The target is a sensor histidine kinase from Bacillota.

Target sequence: MQQTAAAYRHDMRHHLVLLQGLASQGLTEEIKEYLRIAQSDMDDITPLRFCENETVNLILSAFASKAKQSGILLTVEAKLPGSLRLSDTELCSLLSNALENAIHACKDIVDNNQRHIQLSVYTKNNKLCIDIRNRYHSEPIFYHGLPVSKEPGHGYGTKSMVLIVEKYGGVYQFSVRDGWFIFQATT

Starting minibinder: MKKFKVKEFEGKTKKELKKILRKYMPDEEADDLVDFFAEGDDDTVLDEKQVKKLVSAANKLLARR

Structure prediction before any mutation:
Amino acid sequence: MQQTAAAYRHDMRHHLVLLQGLASQGLTEEIKEYLRIAQSDMDDITPLRFCENETVNLILSAFASKAKQSGILLTVEAKLPGSLRLSDTELCSLLSNALENAIHACKDIVDNNQRHIQLSVYTKNNKLCIDIRNRYHSEPIFYHGLPVSKEPGHGYGTKSMVLIVEKYGGVYQFSVRDGWFIFQATT
Amino acid sequence: MKKFKVKEFEGKTKKELKKILRKYMPDEEADDLVDFFAEGDDDTVLDEKQVKKLVSAANKLLARR
Repeated sequence: MQQTAAAYRHDMRHHLVLLQGLASQGLTEEIKEYLRIAQSDMDDITPLRFCENETVNLILSAFASKAKQSGILLTVEAKLPGSLRLSDTELCSLLSNALENAIHACKDIVDNNQRHIQLSVYTKNNKLCIDIRNRYHSEPIFYHGLPVSKEPGHGYGTKSMVLIVEKYGGVYQFSVRDGWFIFQATT
Repeated sequence: MKKFKVKEFEGKTKKELKKILRKYMPDEEADDLVDFFAEGDDDTVLDEKQVKKLVSAANKLLARR
């Protein structure tokens, strides 16, 4: 936290004035929504620590917040060192595209209690290994081993993921098993 | 340049496939490739889908070398 104490107290006072106004008008649901947004903003300021890699911590913190806002249970297991062969840009692209695809698929599920994503990232022999699984509503369609989006433009993120894996001489696989859509890769 | 066919891998255990692939790539790389596409111990036999994926991946890796 890099804010000064004076700046922090000023922000608090504005929150209290707004809440008092909403309360005086009996706007209970608006108070609940305001508090939920304020708590989410505080969570976004303080990144969660998942592993030794700071870039991964920032990415996962952002997507943990996004998943929570969408009612998605995101389970993360991360065992990554502070430095990887992939650049920060490639790491961000790979993880962000994988998590965006998973979140997008989960949002199609009507019952929020069934919105689950499981992410496992680790290294083996100095290679990044990723396994991400998500529940889905609509059965995925595959063409030449790649998922095909029914929405124009969404196959774009999958191509970026594959290109990064292939740049490092790695292997990947997309599959469906037991109601999970699964992306696995080793760089 | 070696290009594997599906029939060369059909009906084989993980151990047998690792032995075949070790002739064309470093041992650890061959072992990791087979393990990536099929869970289980070395006596596990890959199914048709796993064999096709392994053949495709092996051929792609060898073409890059």

All structures and binding outcomes here were predicted computationally, and none was measured.

## Variant 1: Glu28His, Lys60His

In the binder, Glu28 on helix 2 hydrogen-bonded to target Asn125, and Lys60 on helix 3 formed a salt bridge with target Glu166. With both changed to histidine, the predicted hold on the target was looser. No reliable pose emerged, perhaps because histidine, shorter and mostly neutral, replaces neither charged group well. The starting sequence remained the working design.

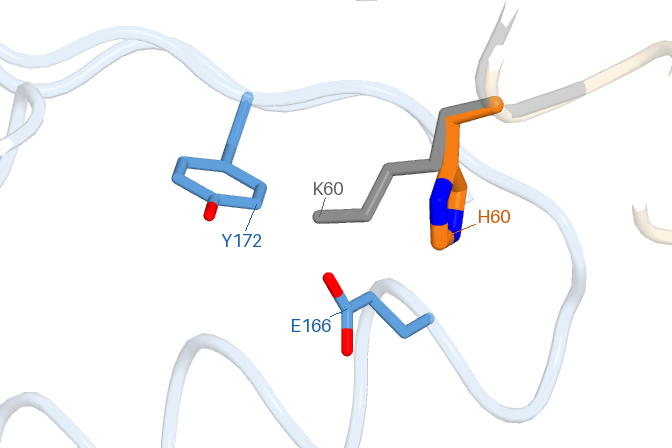
Lys60His overlaid on the earlier pose near target Glu166 and Tyr172, with the old side chain gray, the new one orange and target residues blue. Dashes in these pictures mark polar contacts in a single prediction; a bond that most other predictions lack is treated as absent in the text.

## Variant 2: Glu28Met, Glu39Gln, Ala57Arg

Glu28 bonded to target Asn125, loop residue Glu39 paired with target Arg177, and Ala57 on helix 3 grazed target Val171. With these substitutions, predicted binding was weaker than for the working design. The complex could not be modelled confidently. Losing two acids or crowding a small site with arginine might explain this.

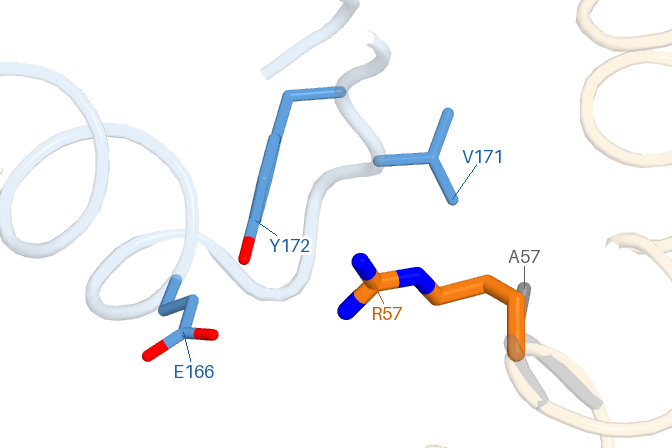
Ala57Arg near target Glu166, Val171 and Tyr172.

## Variant 3: Phe37Tyr, Lys60Tyr

Phe37 on helix 2 rested against target Gln173, while Lys60 paired with target Glu166. The two tyrosines were predicted to make the binder less potent. Its placement became uncertain, possibly reflecting the lost positive charge or a hydroxyl that position 37 could not accommodate.

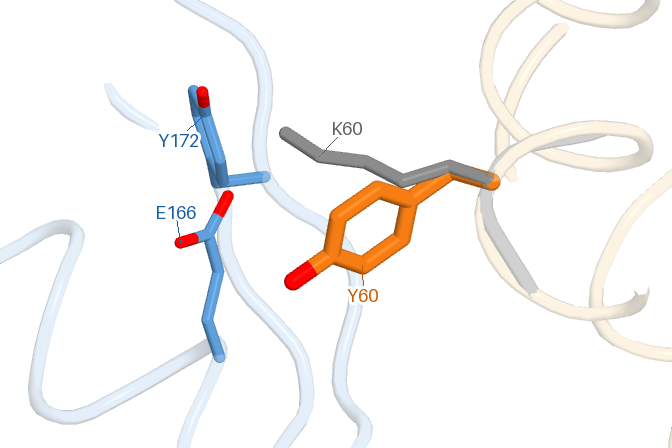
Lys60Tyr overlaid on the earlier pose near target Glu166 and Tyr172.

## Variant 4: Asp32Asn, Phe36Val

On helix 2, Asp32 formed a salt bridge with target Lys124, and Phe36 lay across target strand residues Val171, Tyr172, Gln173, Gln184 and Ala185. The substitutions left a weaker predicted binder. No convincing pose remained. Asparagine lacks the charge and valine covers less surface than a ring, so either could have mattered.

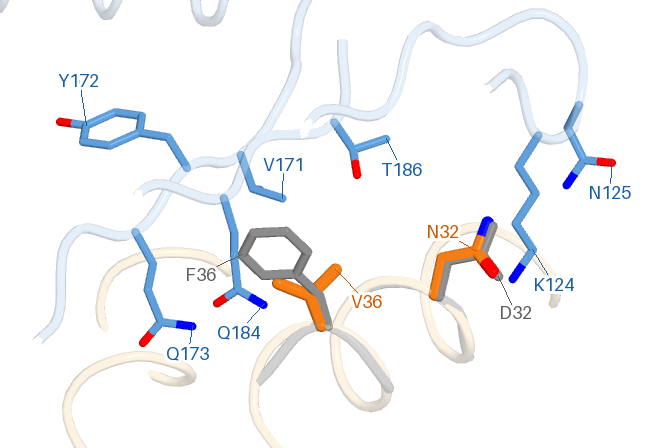
Phe36Val and Asp32Asn overlaid on the earlier pose near target Lys124, Gln173 and Gln184.

## Variant 5: Phe36Tyr, Ala57Ile, Lys60Leu

Phe36 covered that same patch, Ala57 brushed target Val171, and Lys60 paired with target Glu166. In the prediction, this variant underperformed the working design and had no dependable pose. A polar hydroxyl at 36, branching at 57 or lost charge at 60 could each be responsible.

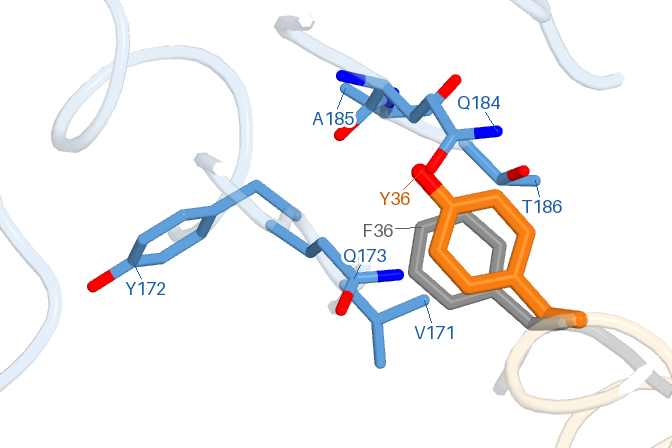
Phe36Tyr overlaid on the earlier pose near target Val171, Gln173 and Gln184.

## Variant 6: Val6Leu, Lys49Ile, Gln50Asp

Val6 lay in a loop, and Lys49 and Gln50 on helix 3; none touched the target consistently. Together, the substitutions were predicted to bind much more tightly, and this became the working design.

Leu6 stayed out of the interface, but Ile49 packed against target Arg177 and Asp50 formed a salt bridge with it. Phe36 left target residues 171–173, gaining contact with target Cys129 and Ile130 and a backbone hydrogen bond to Gln184. Arginine offers both a charged tip and a stem for nonpolar packing, so an acid beside a hydrophobic residue plausibly suited it better than a nearby lysine. No substitution was tested alone.

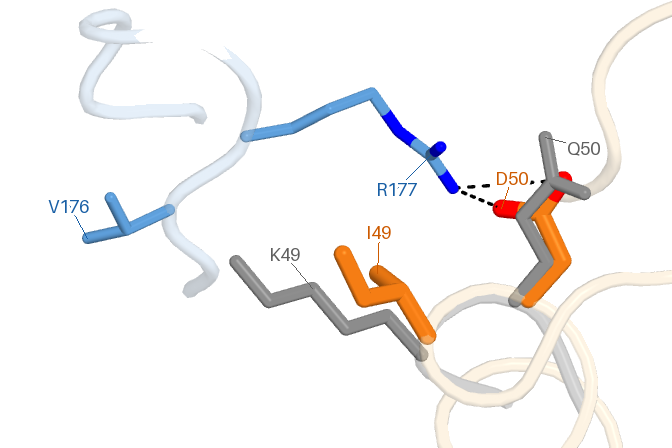
Lys49Ile and Gln50Asp near target Val176 and Arg177, with the old binder overlaid on the new pose.

## Variant 7: Phe36His, Asp47Tyr, Ile49Val

Phe36 now contacted target Cys129, Ile130 and residues 184–186, while loop residue Asp47 paired with target Arg177 and Ile49 leaned on it. After these changes, the predicted hold was far looser, with no trustworthy pose. The more polar ring at 36 and the missing acid at 47 were plausible causes.

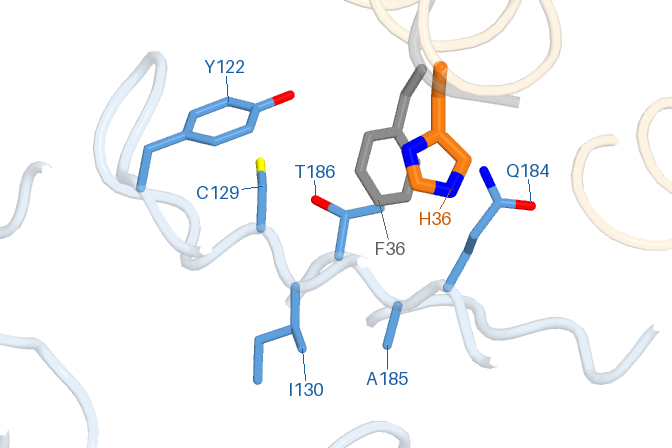
Phe36His overlaid on the earlier pose near target Cys129, Ile130 and Gln184.

## Variant 8: Ile49Val, Ser56Asn

Ile49 packed against target Arg177, and Ser56 on helix 3 hydrogen-bonded to target Gln173. With both replaced, predicted binding was about the same, and the working design was kept. Val49 still reached Arg177, suggesting that valine was not the main problem in variant 7. Asn56 only grazed Gln173, but Lys60 gained contacts with target Glu166 and Val171, perhaps compensating.

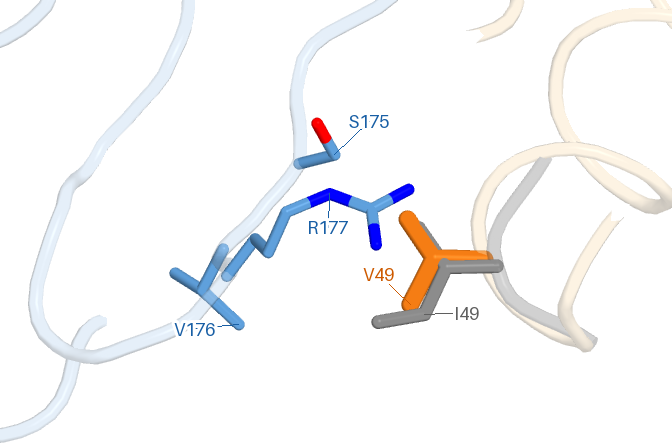
Ile49Val near target Ser175, Val176 and Arg177.

## Variant 9: Asp32Ala, Glu39Asp, Ile49Val

Asp32 engaged target Lys124 and Asn125, Glu39 now paired with target Arg133, and Ile49 touched target Arg177. The variant was predicted to be far less potent and could not be placed reliably. Since Val49 had been tolerated, removing the acid at 32 or shortening the one at 39 was the likelier cause.

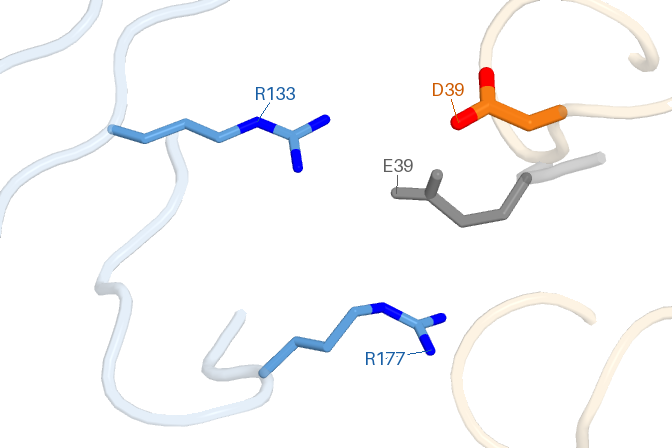
Glu39Asp overlaid on the earlier pose near target Arg133 and Arg177.

## Variant 10: Glu28Asp, Glu39Ser, Ala57Asn

Glu28 bonded to target Asn125, Glu39 paired with target Arg133, and Ala57 sat against target Val171. The substitutions left a much weaker predicted binder. Asp28 hardly reached Asn125, and Ser39 had no steady partner. Asn57 kept the Val171 contact and hydrogen-bonded to target Gln173, while Ser56 lost its bond there. Shortening the two glutamates may have cost more than the new contacts repaid.

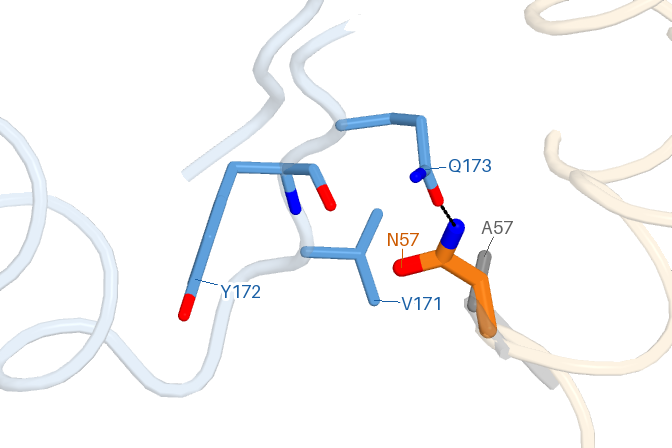
Ala57Asn near target Val171, Tyr172 and Gln173.

## Variant 11: Glu39Asp, Lys60Leu

Glu39 paired with target Arg133, and Lys60 skimmed target residues 171–173. This variant was predicted to fall far short of the working design. Leu60 packed on Val171, but Asp39 lost steady contact and Phe37 left target Tyr172. Aspartate, one carbon shorter, may have lacked the reach, although leucine's share is unknown.

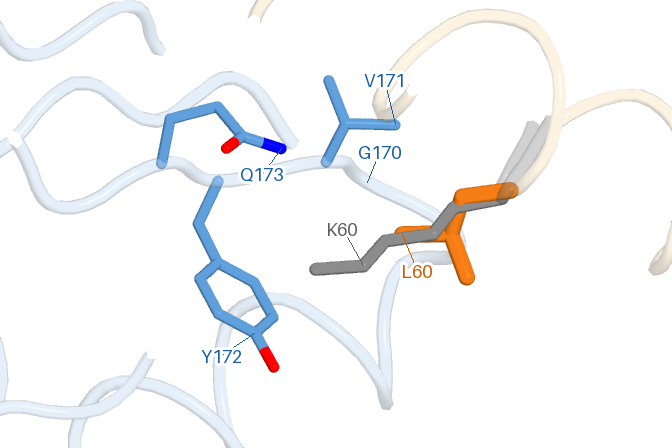
Lys60Leu near target Gly170, Val171, Tyr172 and Gln173.

## Variant 12: Phe37Tyr, Lys53Asn

Phe37 covered target residues 171–173 and Gln184. Lys53 on helix 3 packed against target Gln173 and hydrogen-bonded to it and Gln184, though it lay near the like-charged target Arg177. The variant was expected to bind much less tightly and gave no clear pose. The added hydroxyl was again a suspect, as was asparagine's shorter reach.

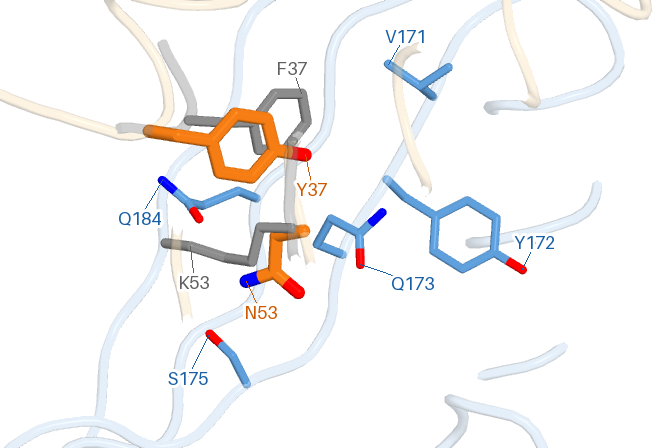
Phe37Tyr and Lys53Asn overlaid on the earlier pose near target Val171, Gln173 and Gln184.

## Variant 13: Glu28Phe, Asp50Lys

Glu28 bonded to target Asn125, and Asp50 paired with target Arg177. With these replaced, the predicted hold was far looser and the pose uncertain. Lysine probably turned attraction to Arg177 into repulsion, while phenylalanine could not supply glutamate's hydrogen bond.

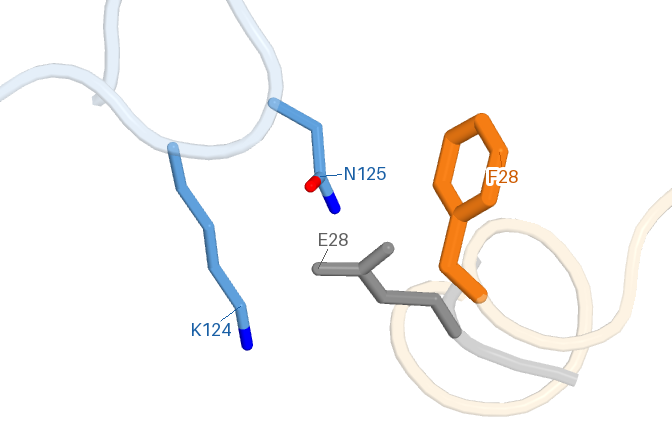
Glu28Phe near target Lys124 and Asn125.

## Variant 14: Glu29Gln, Leu33Ile

On helix 2, Glu29 formed a salt bridge with target Lys127, and Leu33 lightly touched target Val171. With both substitutions, predicted binding was essentially unchanged, and they were not kept. Gln29 only brushed Lys127 and Ile33 had no steady contact, suggesting that neither original interaction contributed much.

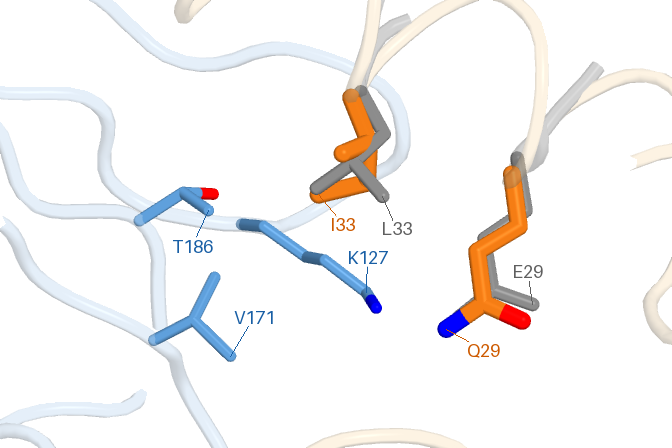
Glu29Gln and Leu33Ile near target Lys127, Val171 and Thr186.

## Variant 15: Leu17Val, Ser56Asn

Leu17 on helix 1 had no consistent target contact, and Ser56 hydrogen-bonded to target Gln173. The pair was predicted to make the binder more potent, and this became the working design.

Val17 remained off the interface, Asn56 only grazed Gln173, Lys60 settled against target Val171, and Phe37 left target Tyr172. These contacts do not readily explain the gain. Because Ser56Asn brought no net improvement in variant 8, Val17 may have helped indirectly, through the binder's own packing.

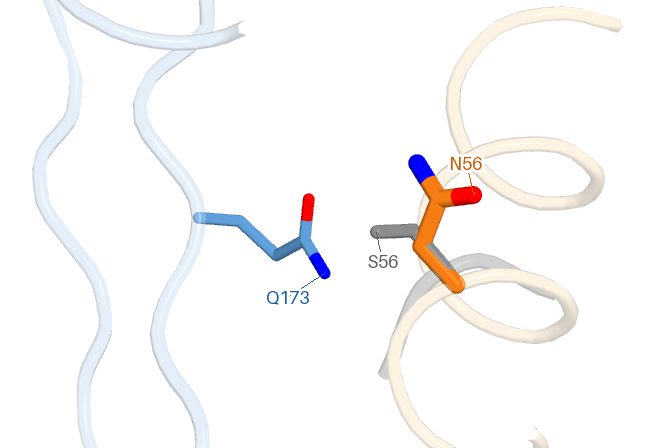
Ser56Asn beside target Gln173.

## Variant 16: Glu28Ala, Leu33Tyr, Phe36Gly

Glu28 bonded to target Asn125, Leu33 skimmed target Val171, and Phe36 covered target Cys129, Ile130 and residues 184–186. The substitutions left a far weaker predicted binder with no credible pose. Glycine removes the whole ring and tends to destabilize helices, making it a likely contributor.

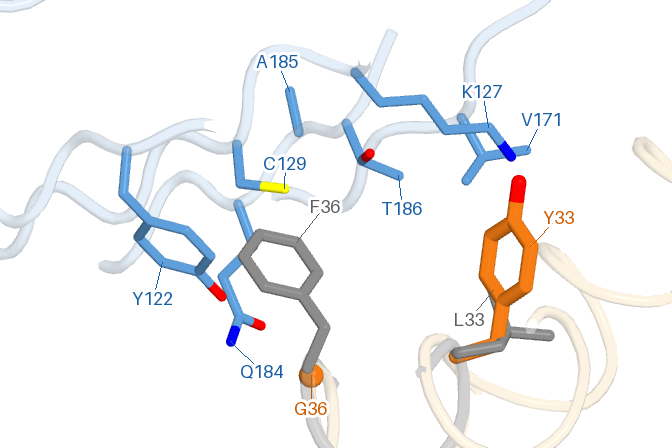
Phe36Gly and Leu33Tyr overlaid on the earlier pose near target Cys129, Val171 and Gln184.

## Variant 17: Glu39Tyr, Ile49Gln, Lys53Phe

Glu39 paired with target Arg133 and Arg177, Ile49 packed on Arg177, and Lys53 bonded to target Gln173 and Gln184. In the prediction, this variant roughly matched the working design, which was retained.

Tyr39 lay against Arg177, Gln49 made only glancing contacts, and Phe53 packed on target Val171 and Gln173. Phe36 and Phe37 gained contacts, while Ala57 and Lys60 left Val171 and Glu29 lost its salt bridge. Aromatic packing, and removing a positive charge near Arg177, may have offset the lost interactions.

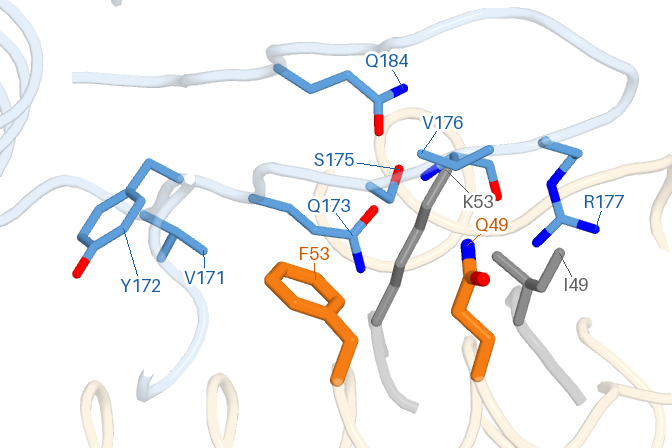
Lys53Phe and Ile49Gln near target Val171, Gln173 and Arg177.

## Variant 18: Glu29Tyr, Phe36Gln, Lys53Arg

Glu29 paired with target Lys127, Phe36 occupied the patch around target Cys129, and Lys53 bonded to target Gln173 and Gln184. The variant was expected to bind far less tightly and had no reliable pose. With the Glu29 salt bridge apparently dispensable, the polar replacement of Phe36 was a likelier cause, though the added bulk at 29 or 53 could have contributed.

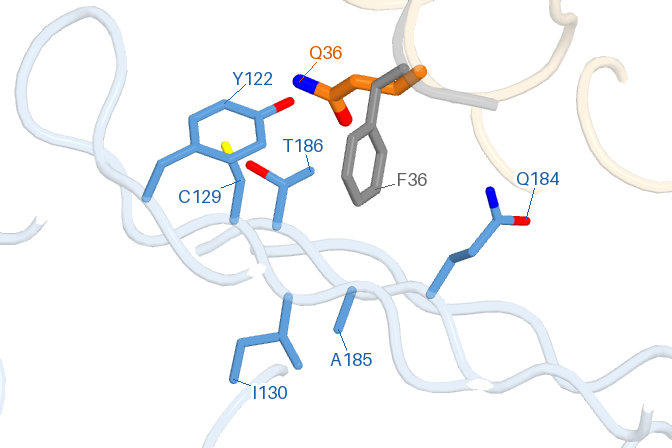
Phe36Gln overlaid on the earlier pose near target Cys129, Ile130 and Gln184.

## What the target wants

Variant 15 was the best overall, carrying Val6Leu, Leu17Val, Lys49Ile, Gln50Asp and Ser56Asn. Its interface was modelled confidently, and its predicted binding was far stronger than at the start.

Final sequence: MKKFKLKEFEGKTKKEVKKILRKYMPDEEADDLVDFFAEGDDDTVLDEIDVKKLVNAANKLLARR

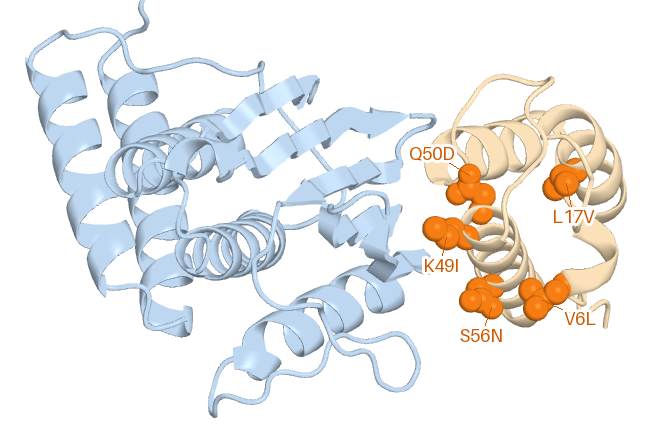
The final complex, with the target pale blue, the binder pale orange and side chains differing from the start as orange spheres.

The predictions favor phenylalanines at binder positions 36 and 37, lying on the target's strands around Cys129, Val171 and Gln184. Around target Arg177, they favor acids at 47 and 50, with isoleucine or valine at 49. Glu28 and Asp32 suit target Asn125 and Lys124. Positions 39 and 53 seem to need reach, provided by glutamate and lysine or, in one combination, by aromatic rings. Ala57, Lys60 and Leu61 cover target Val171, and Arg64 bonds to the backbone of target Gly169 and Gly170.

The predictions argue against replacing either phenylalanine, even with tyrosine, putting a positive charge at 50, shortening Glu39, enlarging Ala57, or giving up Glu28, Asp32 or Lys60. Because every variant combined substitutions, these preferences are inferences from groups of changes.